The target is adenosylmethionine decarboxylase from Pseudomonadota, an enzyme of polyamine biosynthesis. The site is a mostly helical surface with an adjoining loop, and the binder is a 113-residue nanobody.

Target sequence: MDGLHLTADLYDCQCPAAWLVDAQALAALCNQAVADAGLTRMHDSWVPFPGHNGQPGGVTGVVLLAESHVAIHTWPELGHVTLDVYVCNFSGDNSAKAQQVVDTLVGALQPRRCQHQRLQRGSLQTGQGTAAGLPR

Starting nanobody sequence: DVQLVESGGGLVQPGGSLRLSCAASESIFRSYGMAWYRQGPGEQRELVAVIFSDGTTSYADSVKGRFTISRDNAKNMVYLLMSNLRPEDTAVYYCNRLNRDPWGQGTQVTVSS

The predicted pose of the binder on its target:
């Protein structure tokens, strides 16, 4: 089984404030990103955190896909978002779809700074030097 | 393959209004989220407004209450009605499928007294 796990840490997001504090608004954005990428949503779940000192809390949520997930967490007091997209690959097609979800969300959330990571999970025994599976 | 053509930009005085149009070739699907972005001189491209496939909308805080995004799926058109324009709204405006290639050429909006 060959999986791709993409992460993005987004700082000082300039997006509409609703996407950091309103669970339904964030869900609409994430579900649209999944649909636009051609991935199949099986279920989604969204939990707003309680506010503090009259300020709204963040949101944590997940979109369950036929072959993995999208997960996202927001910290509106910092304008910070962490997200990850995991897909199982039986071909290279899901890798491009996963990247499209990340690109859509980053483009919508408008961070001033972000950090990305790309992790291979459960890789086949083909080795990196023999060039099988993921693009370089 | 989608082509996006923005139009309706121009020179306008502060407080004025413009309506931007985005025509797609045959392939804007009603299932896609669509957005307007803008890029000012020396700035990064920023999201202005989005309309989702279910018709819900979101706006950048800087334009909320002044701009309205809409779509006409029968005509493959997306619109941005801009009112009470300010000099800070000066930019090239683009429509796009939520940050997805390809991008159009954009349409210039200049707000100047």

All structures and binding effects described here are computed, not measured. Numbering is sequential along each chain rather than by an antibody scheme. Each mutant is compared with the parent sequence, meaning the best design up to that point.

Initially, binder L47, V50, F52 and S58 gather around target W19, while binder S53 hydrogen-bonds to target Q32. In CDR3, L98, N99 and R100 rest against target T104, G107 and Q100, respectively.

What L98T does to predicted binding is weaken it greatly. The CDR3 leucine lies against target T104, whereas the mutant cannot be placed reliably on the target. The shorter, more polar threonine may supply too little hydrophobic surface.

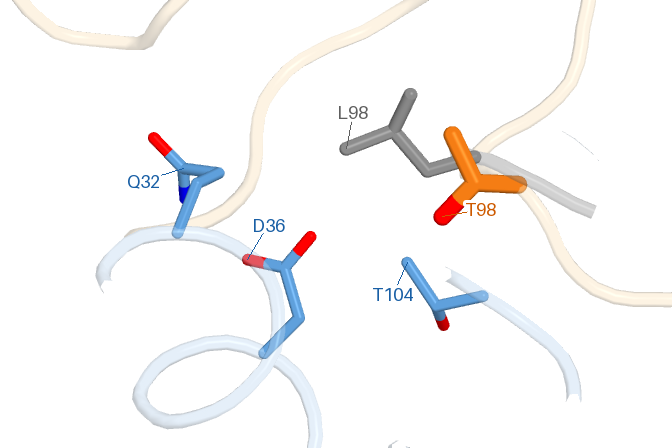
L98T laid onto the parent's pose, with the old side chain gray, the new one orange, and target Q32, D36 and T104 blue. Only one of the repeated predictions is pictured each time, with dashes for its possible hydrogen bonds; the text follows the consensus of the predictions, so the two can differ.

With F52W, modelled affinity is sharply diminished versus the parent sequence. This CDR2 phenylalanine nestles among target W19, A28, L29 and Q32. Tryptophan yields no dependable binding mode, suggesting that its larger ring does not fit there.

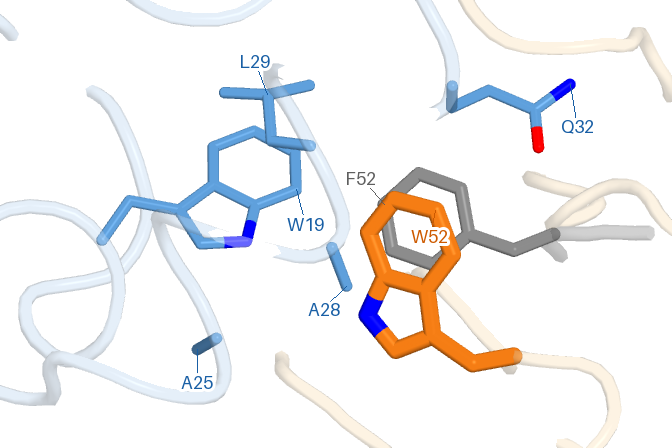
F52W with target W19, A25, A28, L29 and Q32.

For S53Y, the direction of predicted binding is steeply downward. The CDR2 serine hydrogen-bonds to target Q32 through both backbone and side chain. With tyrosine the complex becomes uncertain, perhaps because the ring prevents so close an approach.

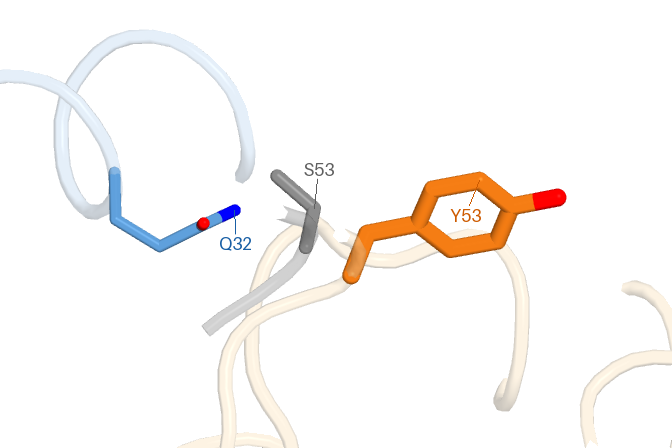
S53Y laid onto the parent's pose, with target Q32.

What S58V does to computed binding is strengthen it greatly. In CDR2, serine touches and hydrogen-bonds to target W19. Valine gives up that bond but contacts both target P16 and W19, and the backbone of binder G33 gains a hydrogen bond to target D36. A nonpolar side chain appears better matched to the proline and indole rings. V58 is carried forward.

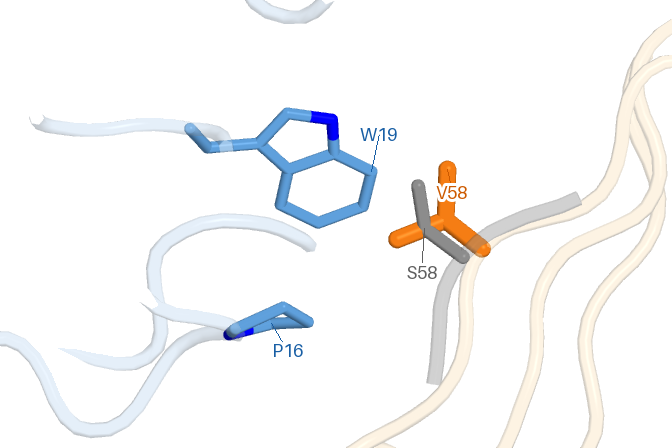
S58V with target P16 and W19.

With G33A, predicted affinity is improved over the parent sequence. The backbone hydrogen bond of this CDR1 residue moves from target D36 to Q32, against which the alanine also packs. Binder T56 now meets target A28, and binder D61 hydrogen-bonds to the backbone of target A17. These gains seem to outweigh the loss of the bond from binder L47 to target Q110 and of CDR3 packing against target T104 and G107. A33 joins V58 in the parent sequence.

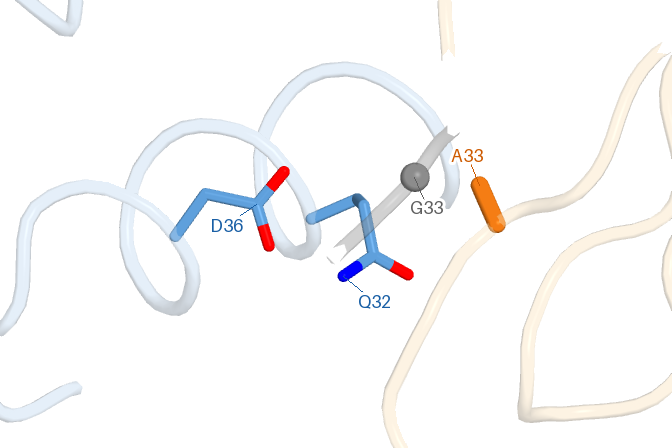
G33A with target Q32 and D36.

For R97N, modelled binding moves sharply downward. Neither residue at this CDR3 position holds a steady contact with the target, and binder R100 even gains a salt bridge to target D36. The contacts do not explain the decline.

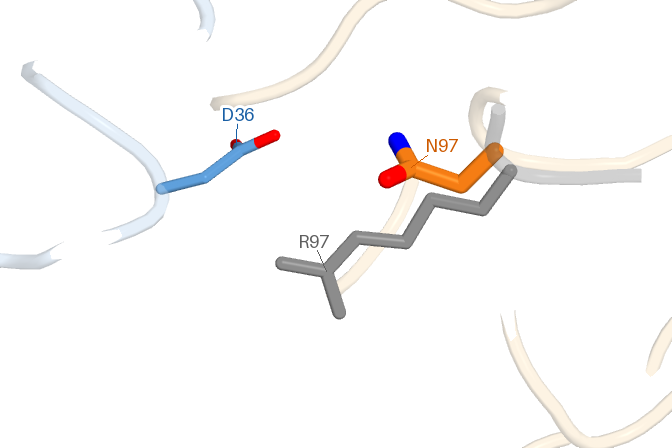
R97N with target D36.

The expected effect of A33T is to weaken binding severely. Alanine sits against target Q32 and hydrogen-bonds to it through the backbone, but the threonine mutant finds no convincing placement. A space that accepts a methyl group may be too tight for a branched side chain.

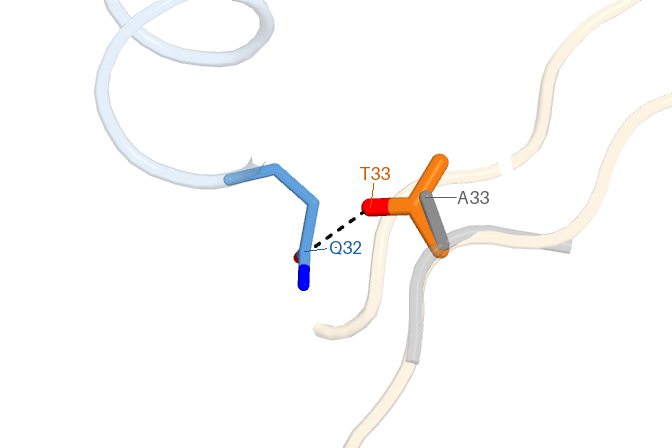
A33T with target Q32.

With V58Y, computed affinity is diminished versus the parent sequence. Valine at this stage touches target P16, W19 and A25, and tyrosine adds A18. Binder L47 regains target Q110, and binder N99 hydrogen-bonds to the backbone of target D103. However, binder L47, F52 and T56 lose their packing against target P16, Q32 and A28, respectively, so the larger ring may displace its neighbours.

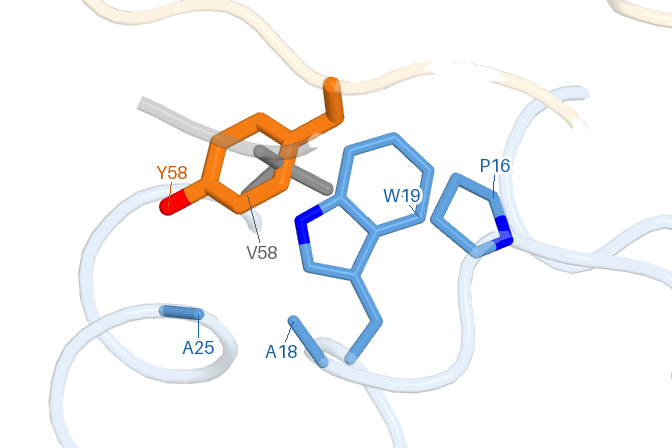
V58Y with target P16, A18, W19 and A25.

For L98G, the predicted change in binding is strongly downward. Leucine has no persistent target contact in this parent, yet glycine leaves the complex poorly defined. Direct contacts do not account for this, although losing the side chain could loosen CDR3.

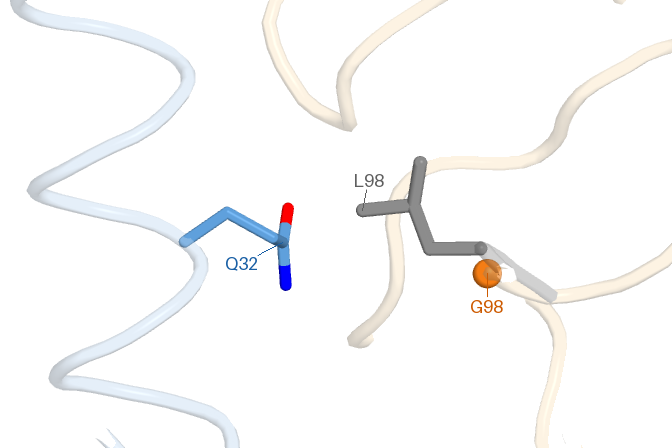
L98G laid onto the parent's pose, with target Q32.

What S53Y does to modelled binding, now alongside A33 and V58, is weaken it greatly. Serine only grazes target Q32 here. Tyrosine makes no lasting contact, and binder T56 parts from target A28, again suggesting that bulk at position 53 disturbs the seating of CDR2.

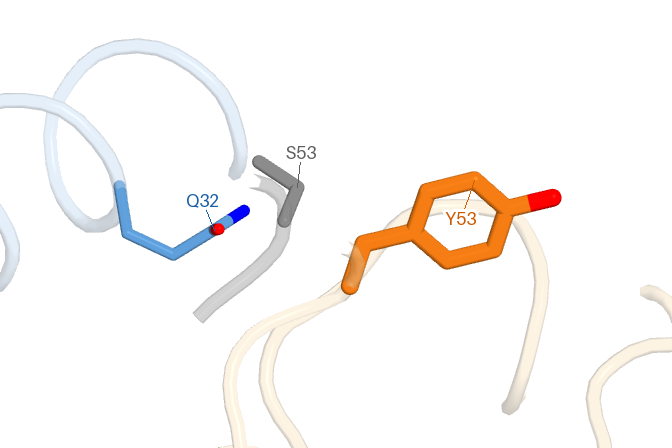
S53Y with target Q32.

F52I leaves predicted affinity far below that of the parent sequence. Isoleucine keeps the contact with target Q32 but loses W19, A28 and L29, and binder T56 and D61 also let go of target A28 and A17. CDR3 packing against target Q100, T104 and G107 does not compensate. The flat phenyl ring probably spans this patch in a way that isoleucine cannot.

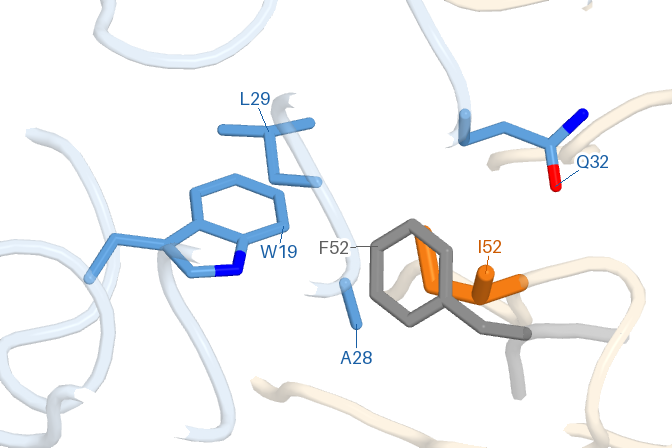
F52I with target W19, A28, L29 and Q32.

For V58P, computed binding heads steeply downward. Valine covers target P16, W19 and A25, whereas the proline mutant has no reliable orientation on the target. Although nonpolar, proline restricts the backbone and lacks an amide hydrogen, which may distort this end of CDR2.

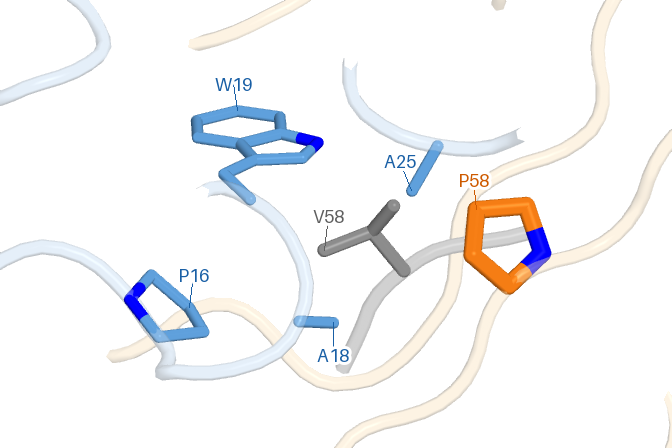
V58P with target P16, A18, W19 and A25.

What Y32F does to expected binding is weaken it. The CDR1 tyrosine only brushes target Q32. Phenylalanine lies against target D36 instead, and binder D61 loses its hydrogen bond to the backbone of target A17. Removing the hydroxyl may shift the binder, and it leaves a nonpolar ring beside an acidic residue.

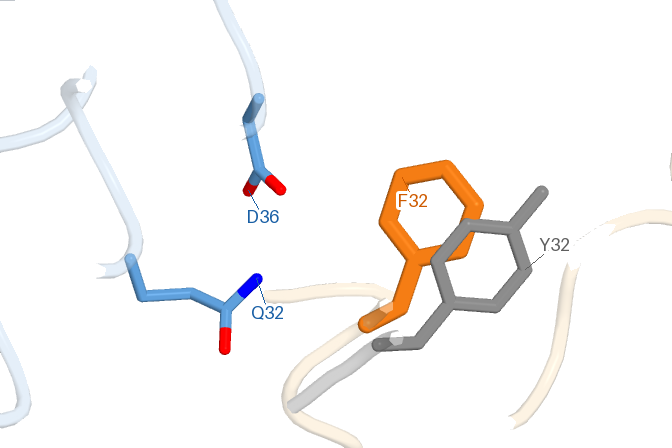
Y32F with target Q32 and D36.

With L98F, modelled affinity is improved over the parent sequence. Where leucine has no stable partner, phenylalanine reaches target W19, L29 and A108. Its ring appears to bring CDR3 onto the hydrophobic patch that binder F52 already touches. F98 is carried forward.

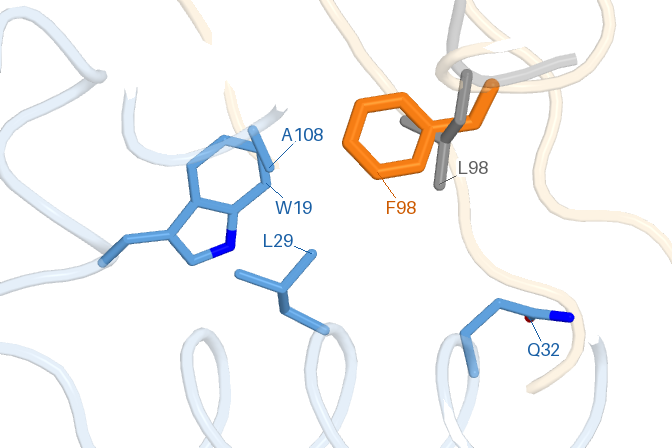
L98F with target W19, L29, Q32 and A108.

For D54R, the direction of predicted binding is sharply downward. The CDR2 aspartate makes only glancing contact with target A28, and arginine finds no steady partner. Neighbouring binder S53 loses its hydrogen bonds to target Q32, so the longer, oppositely charged side chain may unsettle the loop.

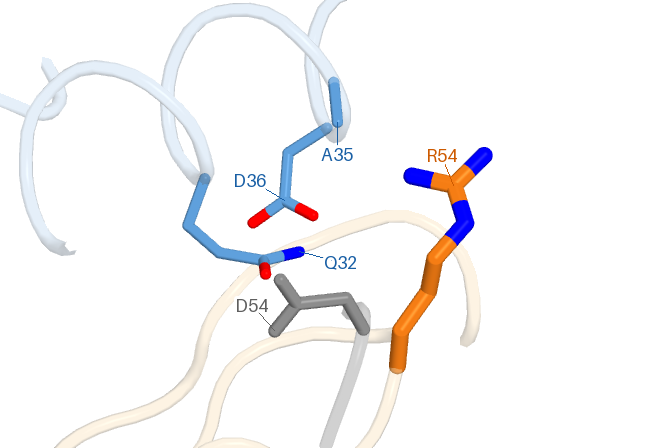
D54R, with the parent laid onto the mutant's pose, and target Q32, A35 and D36.

The computed effect of F98Y is to weaken binding greatly. Tyrosine retains target L29 but loses W19 and A108. Its added hydroxyl is probably difficult to accommodate in these nonpolar surroundings.

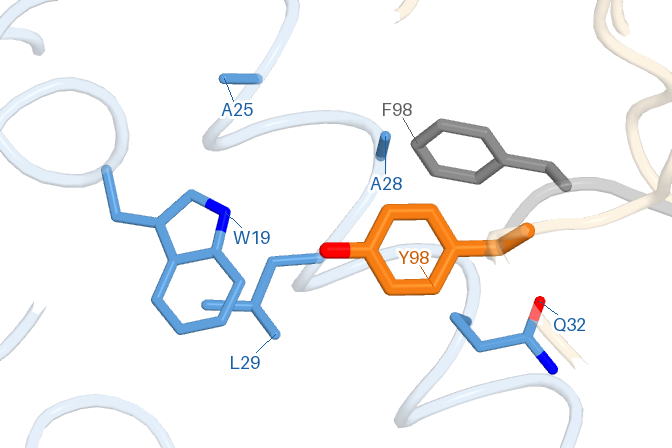
F98Y, with the parent laid onto the mutant's pose, and target W19, A25, A28, L29 and Q32.

The best design overall carries G33A, S58V and L98F. It is predicted to bind far better than the starting nanobody, and its interface is modelled with confidence.

Final sequence: DVQLVESGGGLVQPGGSLRLSCAASESIFRSYAMAWYRQGPGEQRELVAVIFSDGTTVYADSVKGRFTISRDNAKNMVYLLMSNLRPEDTAVYYCNRFNRDPWGQGTQVTVSS

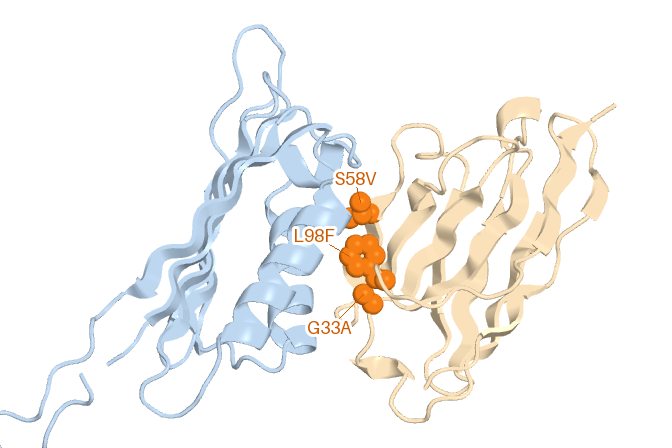
The whole final complex, with the target pale blue, the binder pale orange and the side chains changed by G33A, S58V and L98F as orange spheres.

The predictions favor a binder that covers the hydrophobic surface around target W19 and L29 with closely fitting nonpolar side chains. Phenylalanine does best among the residues tried at binder positions 52 and 98, as does valine at 58, facing target P16, W19 and A25. Framework L47 and V50 complete the enclosure of target W19. Around target Q32 they favor small binder residues, with alanine at 33 for packing and serine at 53 for hydrogen bonding, supported by the backbone of S31. Binder T56 and D61 add contacts with target A28 and A17.

The predictions disfavor extra bulk at binder positions 33, 52, 53 and 58, isoleucine at 52, proline at 58, and glycine or a hydroxyl-bearing side chain at 98. They also favor keeping binder Y32, D54 and R97, where the substitutions tried reduce modelled binding even though the original residues make little or no direct contact.